The target was the molybdopterin synthase sulfur carrier subunit from Acidimicrobiales, or possibly one domain of it: MPRLLFFAAAREAAGLGAMDVTATTVSEAIGEAVARLPDSFGMVLPSCRVWLNGEPTDGHERCGEADEIAFIPPVSGGSL

The starting binder was a nanobody, numbered here sequentially rather than by an antibody scheme: EVQLVESGGGLVQAGGSLRLSCVASGIIFGFNFLAWYRQPPGNERDWVATITRNSAYAADSVKGRFTVSRDNAKNTLYLQMNSLEPEDTATYYCWDMQHNIWGQGTLVTVSS

A model of the two together, with the target as the first chain:
């Protein structure tokens, strides 16, 4: 199961710091998160940098049980 | 190099329908993650709907009324908006996550 990690404003918008998803690509994992989390997460998402295992991603990559997908906003509480 | 151009906005009475289009030029849309957002007058930009390669999602406030779709042959993203209400009044934007670009927006005004 890929694991999503939420930081700063993304954590506040998601209402939790981490969740597991069943998706097999990064973009599908993000779509699953948008559907399951409060709408406030979808609002913050475009301002976030999305990282797969510590590297920037555009969402096309496959992902699986060992992978971590981090959402890192540029908001004053976040450091990138 | 990449442009997204929204169209299809306008003035419509409550209960009406509109279909928005977002056409990409200079690139081919990725299949992975495309979205519609809207910004009501004087407010923050809100998420409306997302389409991924395999799935489509909509915000609770528009679920059942709005449908996102795409035509990959025409490099176009669509938003079908039915049963429009005054609170749907906003500038609507498309977003391509893969290229991290926004369109310039199309205004939808719903009168009562």
């Amino acid at each position: 199961m890929p694991r999503l990690l939420f930081f700063a404003a993304a954590r506040e918008a998601a209402g939790l710091g981490a969740m597991d998803v069943t998706a097999t690509t990064v973009s599908e994992a993000i779509g699953e998160a948008v559907a399951r989390l409060p709408d406030s997460f979808g609002m913050v998402l475009p301002s976030c940098r999305v990282w797969l295992n510590g590297e920037p991603t555009d969402g096309h990559e496959r992902c699986g049980e060992a992978d971590e997908i981090a959402f890192i906003p540029p908001v004053s509480g976040g450091s990138l | 190099e990449v442009q997204l151009v929204e169209s299809g906005g306008g003035l419509v009475q409550a209960g009406g329908s509109l279909r928005l289009s977002c056409v990409a030029s200079g690139i081919i849309f990725g299949f992975n993650f495309l979205a519609w957002y809207r910004q009501p007058p004087g407010n923050e930009r809100d998420w409306v709907a997302t389409i991924t390669r395999n799935s489509a999602y909509a915000a609770d406030s528009v679920k059942g009324r709005f449908t996102v779709s795409r035509d990959n042959a025409k490099n176009t993203l669509y938003l079908q908006m039915n049963s429009l209400e005054p609170e749907d009044t906003a500038t609507y934007y498309c977003w391509d996550m893969q290229h991290n670009i926004w369109g310039q927006g199309t205004l939808v005004t719903v009168s009562s």

The site was mostly helical, running from target Ser27 to Pro46, with Val50 on a strand and a loop around Asp58. At the start, binder Asn32 and Phe33 in CDR1 lay against target Ser27, while CDR2 met Glu28, Gly31 and Ala35. In CDR3, Trp95 covered target Leu45 and Pro46, Met97 touched Ile30, and Gln98 rested on Asp58. Framework residues Tyr37, Trp47 and Trp102 added contacts between target Val34 and Pro46. All structures and binding effects here are a model's informed guesses, computed rather than measured.

Round 1 tried N100D in CDR3, and recognition of the target was predicted to deteriorate. Binder Asn100 had only grazed target Pro46, yet the variant could not be placed reliably. The new negative charge may have been unwelcome at a site with several acidic residues, but so faint a contact explained little.

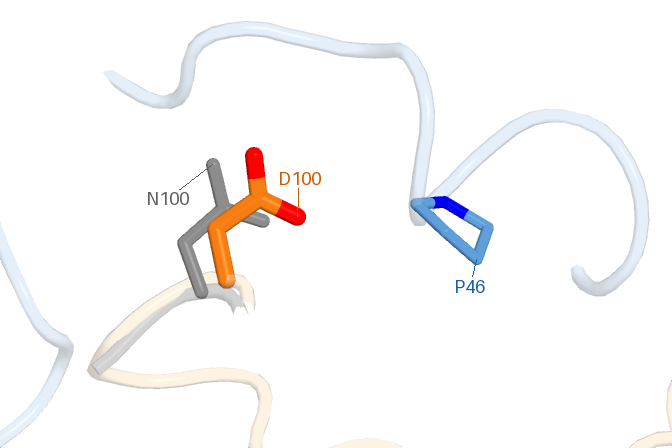
N100D near target Pro46, overlaid on the earlier pose, with the old side chain gray, the new one orange and target residues blue. These views use one predicted model apiece and draw its polar contacts as dashes; the description keeps to bonds found in a majority of the models.

Upon N32S and F33W in CDR1, the complex in round 2 was expected to form less readily. Binder Asn32 had made a backbone hydrogen bond with target Ser27, and Phe33 had nestled against Ser27, Ile30 and Leu45. No dependable pose emerged. The larger indole may have crowded the helix, though the two edits were not separated.

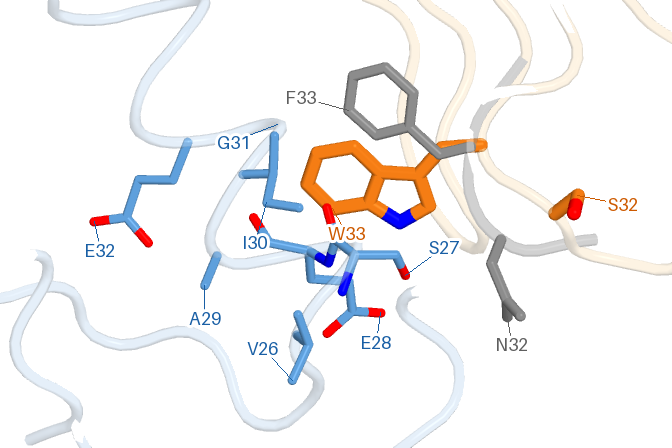
N32S and F33W on the earlier pose, beside target Val26 through Glu32.

Round 3 combined Y57A in CDR2 with Q98R and N100M in CDR3: a worse predicted binder, with no settled orientation. Alanine removed the ring that had covered target Gly31 and Ala35. Arginine could in principle have paired with target Asp58, but any such benefit did not rescue the set.

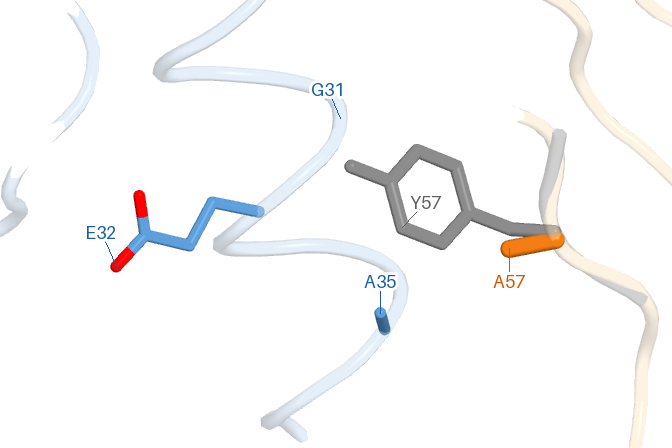
Y57A on the earlier pose, with target Gly31, Glu32 and Ala35.

The round 4 variant, Y57Q alone, was modelled as affinity-lowering, and its placement was uncertain. Target Gly31 and Ala35 sat a helical turn apart and offered a shallow surface for the binder's tyrosine ring. Glutamine presumably covered it less well.

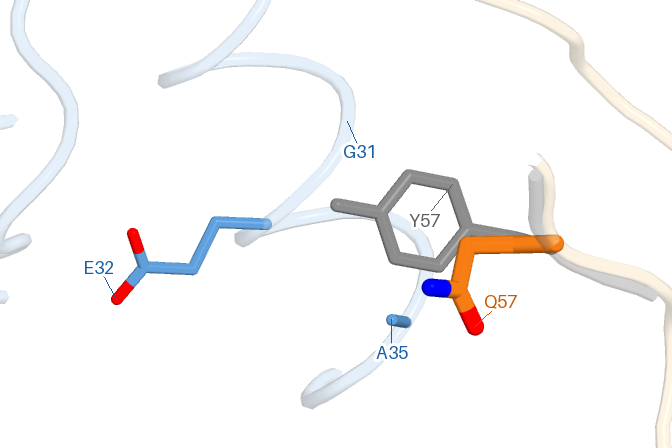
Y57Q superposed on the earlier pose, facing target Gly31, Glu32 and Ala35.

With Y57H in round 5, computed target engagement was reduced relative to the running best, still the starting design. Histidine kept a ring but gave no trustworthy pose. Being smaller and more polar, it apparently could not replace tyrosine against target Gly31 and Ala35.

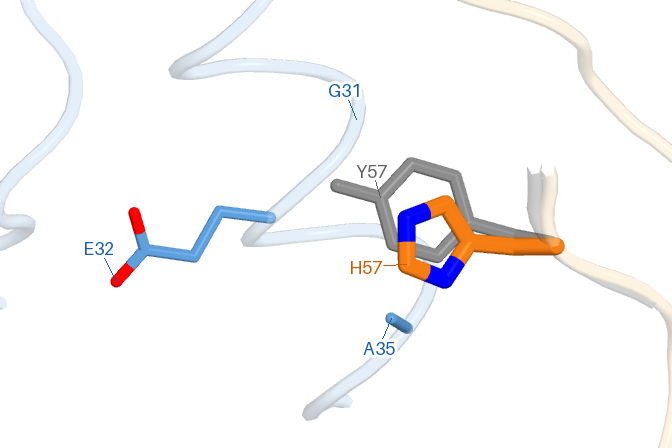
Y57H on the earlier pose, next to target Gly31, Glu32 and Ala35.

Round 6 made M97F in CDR3, and recognition was predicted to improve greatly. Methionine had leaned only on target Ile30, whereas phenylalanine kept that contact and also reached Val50 and Asp58. The broad, rigid ring probably filled the space between helix, strand and loop, burying more nonpolar surface. This variant became the running best.

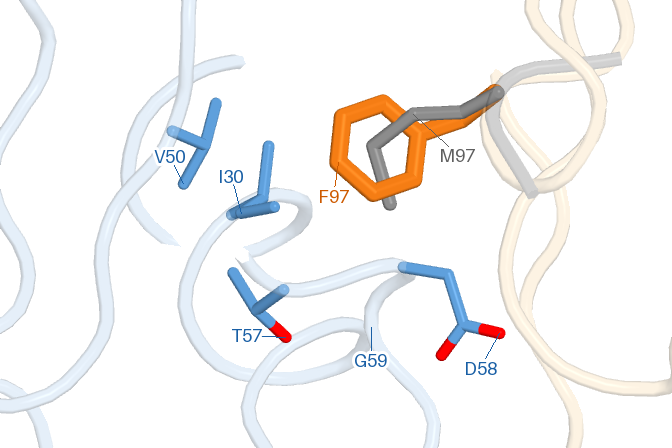
M97F among target Ile30, Val50 and Thr57 through Gly59.

Upon F33V and Q98A in round 7, the complex was expected to form more readily. Binder Val33 held on to target Ser27 and Ile30 while giving up Leu45, and Ala98 still rested on Asp58. Trimming these side chains may have let the surfaces settle together, although neither edit could be credited alone. Both were carried forward.

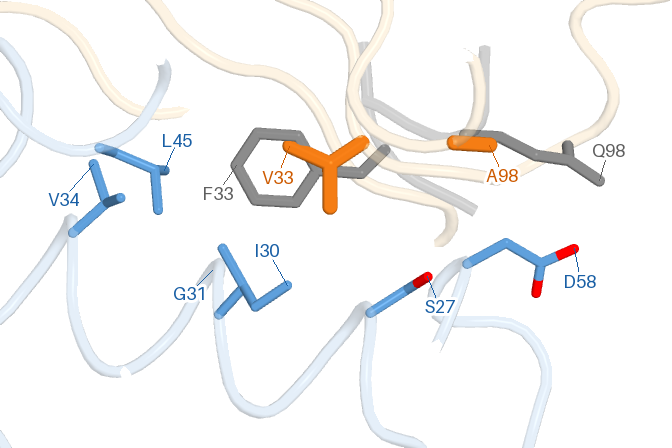
F33V and Q98A with target Ser27, Ile30, Leu45 and Asp58.

Round 8 paired N54L in CDR2 with F97D: a far worse predicted binder, lacking any reliable pose. Binder Asn54 had lain against target Glu28 with a backbone hydrogen bond, and leucine offered that acid a greasy neighbour. Aspartate replaced the ring on target Ile30 and Val50 with a charge near Asp58. Either change could have hurt.

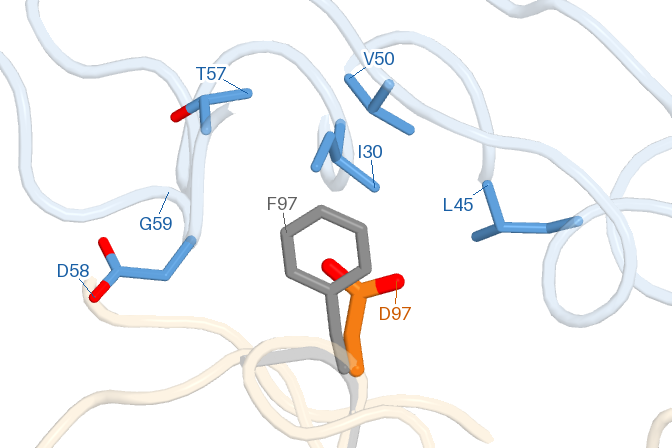
F97D on the earlier pose, with target Ile30, Leu45, Val50 and Asp58.

The round 9 variant, carrying N32G, Y57K and A98G, was modelled as affinity-enhancing. Binder Lys57 lost tyrosine's contact with target Gly31 but stayed on Ala35 and hydrogen-bonded to its backbone, while binder Thr50 gained packing against Val34. Position 32, already marginal by then, only skimmed target Ser27, and Gly98 drew back to a light touch on Asp58. Lysine's reach may have allowed a bond that glutamine and histidine could not make, but the glycines might also have helped. All three edits joined the running best.

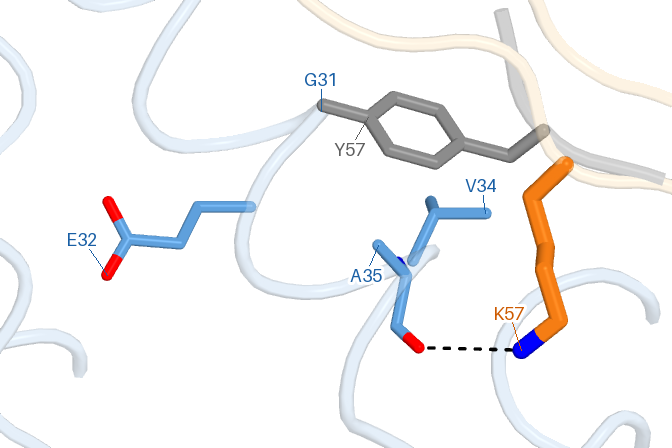
Y57K beside target Gly31, Glu32, Val34 and Ala35.

With V33A, N54I and G98L in round 10, computed engagement fell far below that of the running best, and the binder's position became uncertain. Alanine shortened the side chain lying on target Ser27 and Ile30, isoleucine replaced a hydrogen-bonding partner of Glu28, and leucine added bulk near Asp58. Their costs could not be told apart.

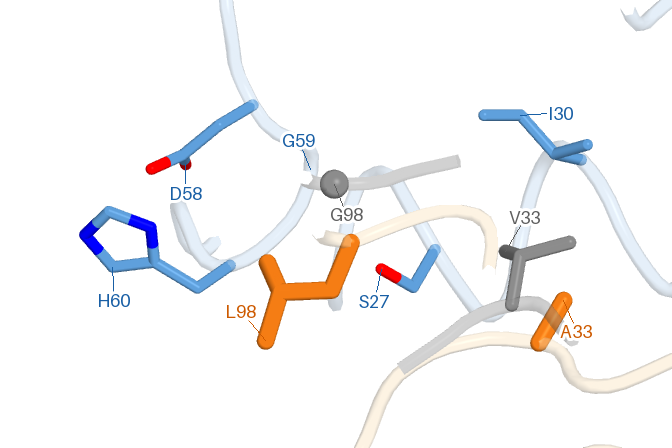
G98L and V33A with target Ser27, Ile30 and Asp58 through His60.

Round 11 introduced R53K and S55E in CDR2 along with G98Y, and recognition was predicted to deteriorate sharply. The original residues had merely brushed the target, and the variant found no convincing pose. Binder Glu55 may have been repelled by target Glu32, or Tyr98 may have been too large beside Asp58.

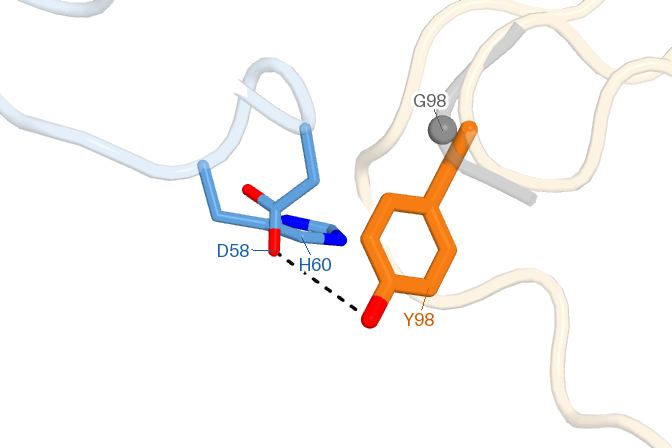
G98Y near target Asp58 and His60.

Upon S55V in round 12, the complex was expected to form about as readily as before. Serine had lightly touched target Gly31 and Glu32. Valine sat more firmly on Gly31, and binder Lys57 picked up target Val34. The extra packing brought no evident gain, so Ser55 stayed.

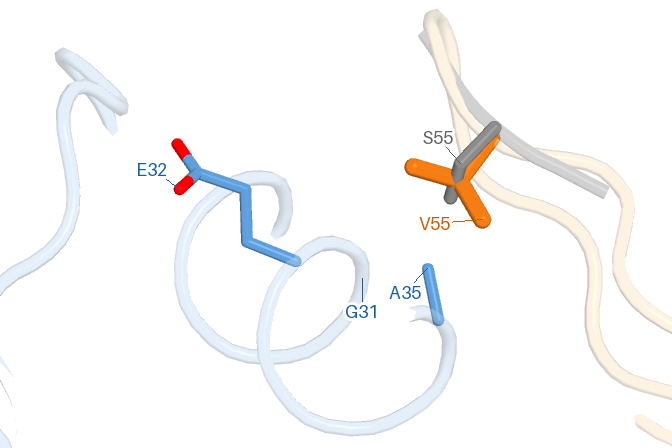
S55V facing target Gly31, Glu32 and Ala35.

Round 13 tested V33M alone: a far worse predicted binder. Methionine kept target Ile30 and reached Leu45, as the original phenylalanine had, but lost Ser27. This suggested that compact, branched valine fitted the helix better than a long, flexible chain, and that reaching Leu45 from here was worth little.

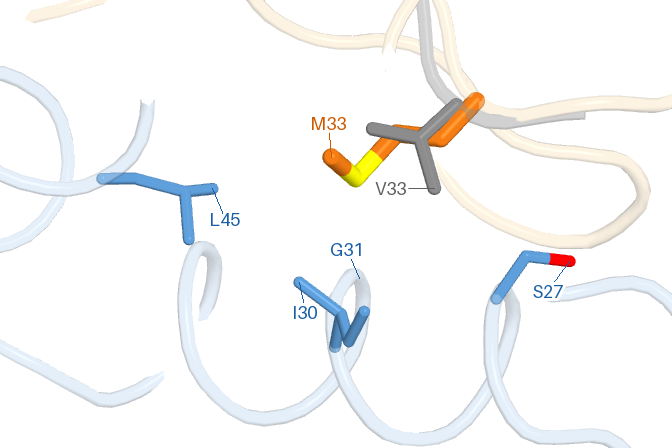
V33M with target Ser27, Ile30, Gly31 and Leu45.

The round 14 variant, F97D with G98E, was modelled as strongly affinity-lowering. Binder Asp97 scarcely reached target Ile30 and lost Val50 and Asp58 altogether. Glu98 lay against target His60 and hydrogen-bonded to it, but also brought its negative charge close to Asp58. Lost nonpolar packing and added repulsion probably outweighed the new bond.

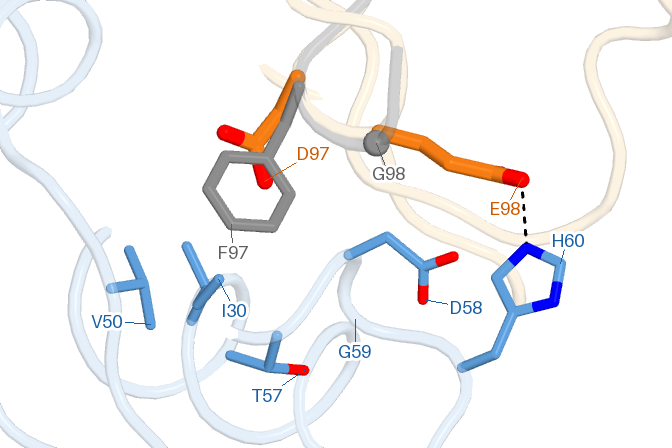
F97D and G98E with target Ile30, Val50, Asp58 and His60.

With R53T, K57L and G98R in round 15, computed engagement was greatly reduced relative to the running best. Binder Thr53 gained a backbone hydrogen bond with target Glu28, Leu57 spread across Gly31, Val34 and Ala35, and Arg98 formed a salt bridge with Asp58. Against that, the hydrogen bond to Ala35 disappeared, as did binder Thr50's contact with Val34. Those losses may have mattered, but the contacts did not account for so large a drop.

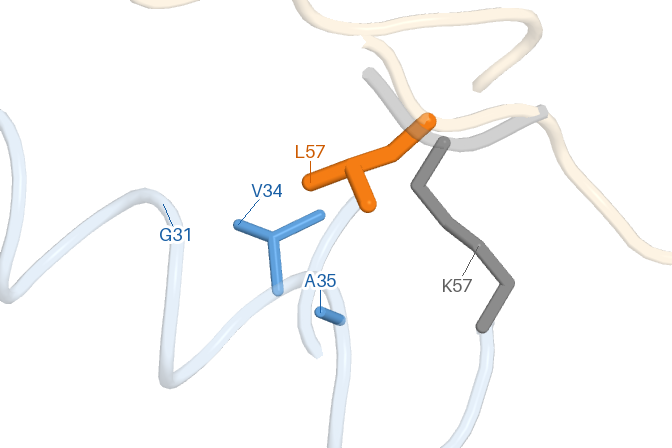
K57L against target Gly31, Val34 and Ala35.

Round 16 made W95Y and G98L in CDR3, and recognition was predicted to deteriorate severely. Binder Tyr95 stayed on target Pro46 and hydrogen-bonded to its backbone, but no longer covered Leu45. Leu98 settled against target Ile30 and Asp58, while Phe97 lost Asp58. Further hydrogen bonds, from binder Phe31 to Ser27 and from Lys57 to Val34, did not compensate. Possibly the smaller ring buried too little, or leucine displaced the neighbouring phenylalanine.

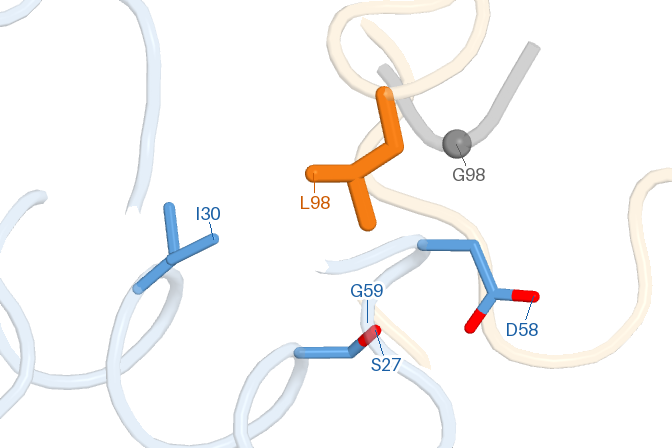
G98L with target Ser27, Ile30, Asp58 and Gly59.

The overall best was the round 9 design, predicted to bind far better than the start and differing from it by N32G, F33V, Y57K, M97F and Q98G: EVQLVESGGGLVQAGGSLRLSCVASGIIFGFGVLAWYRQPPGNERDWVATITRNSAKAADSVKGRFTVSRDNAKNTLYLQMNSLEPEDTATYYCWDFGHNIWGQGTLVTVSS

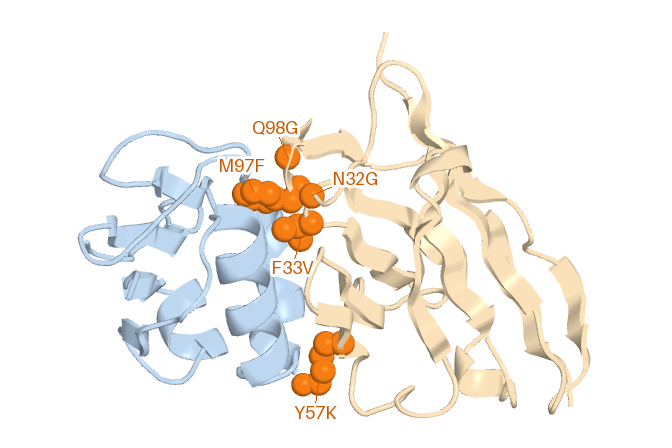
The whole final complex, with the target pale blue, the binder pale orange and side chains that differ from the start as orange spheres.

The predictions favored, most clearly, an aromatic ring at binder position 97, where phenylalanine spanned target Ile30, Val50 and Asp58. They also favored compact valine at 33 against Ser27 and Ile30. At 57, tyrosine beat glutamine and histidine, while lysine bonded to the Ala35 backbone belonged to the best combination, along with glycines at 32 and 98.

The rest of the modelled interface came from residues present all along. Binder Trp95 covered target Leu45 and Pro46, polar Asn54 bonded to Glu28, and Thr50 and Thr52 lay on Val34 and Gly31. The framework aromatics Tyr37, Trp47 and Trp102 lined the stretch from target Val34 to Pro46, and binder Asp60 made a backbone hydrogen bond with Asp39 despite their like charges. Of these, only 54 and 95 were edited, and never alone.

The predictions disfavored methionine at binder position 33 and aspartate at 100. Less certainly, because the edits came in groups, they disfavored acids at 55, 97 and 98, aliphatic residues at 54, a smaller ring at 95 and bulk at 98. Overall they favored close nonpolar packing around target Ile30 with small neighbours, and extra hydrogen bonds or a salt bridge were no guarantee of a better design.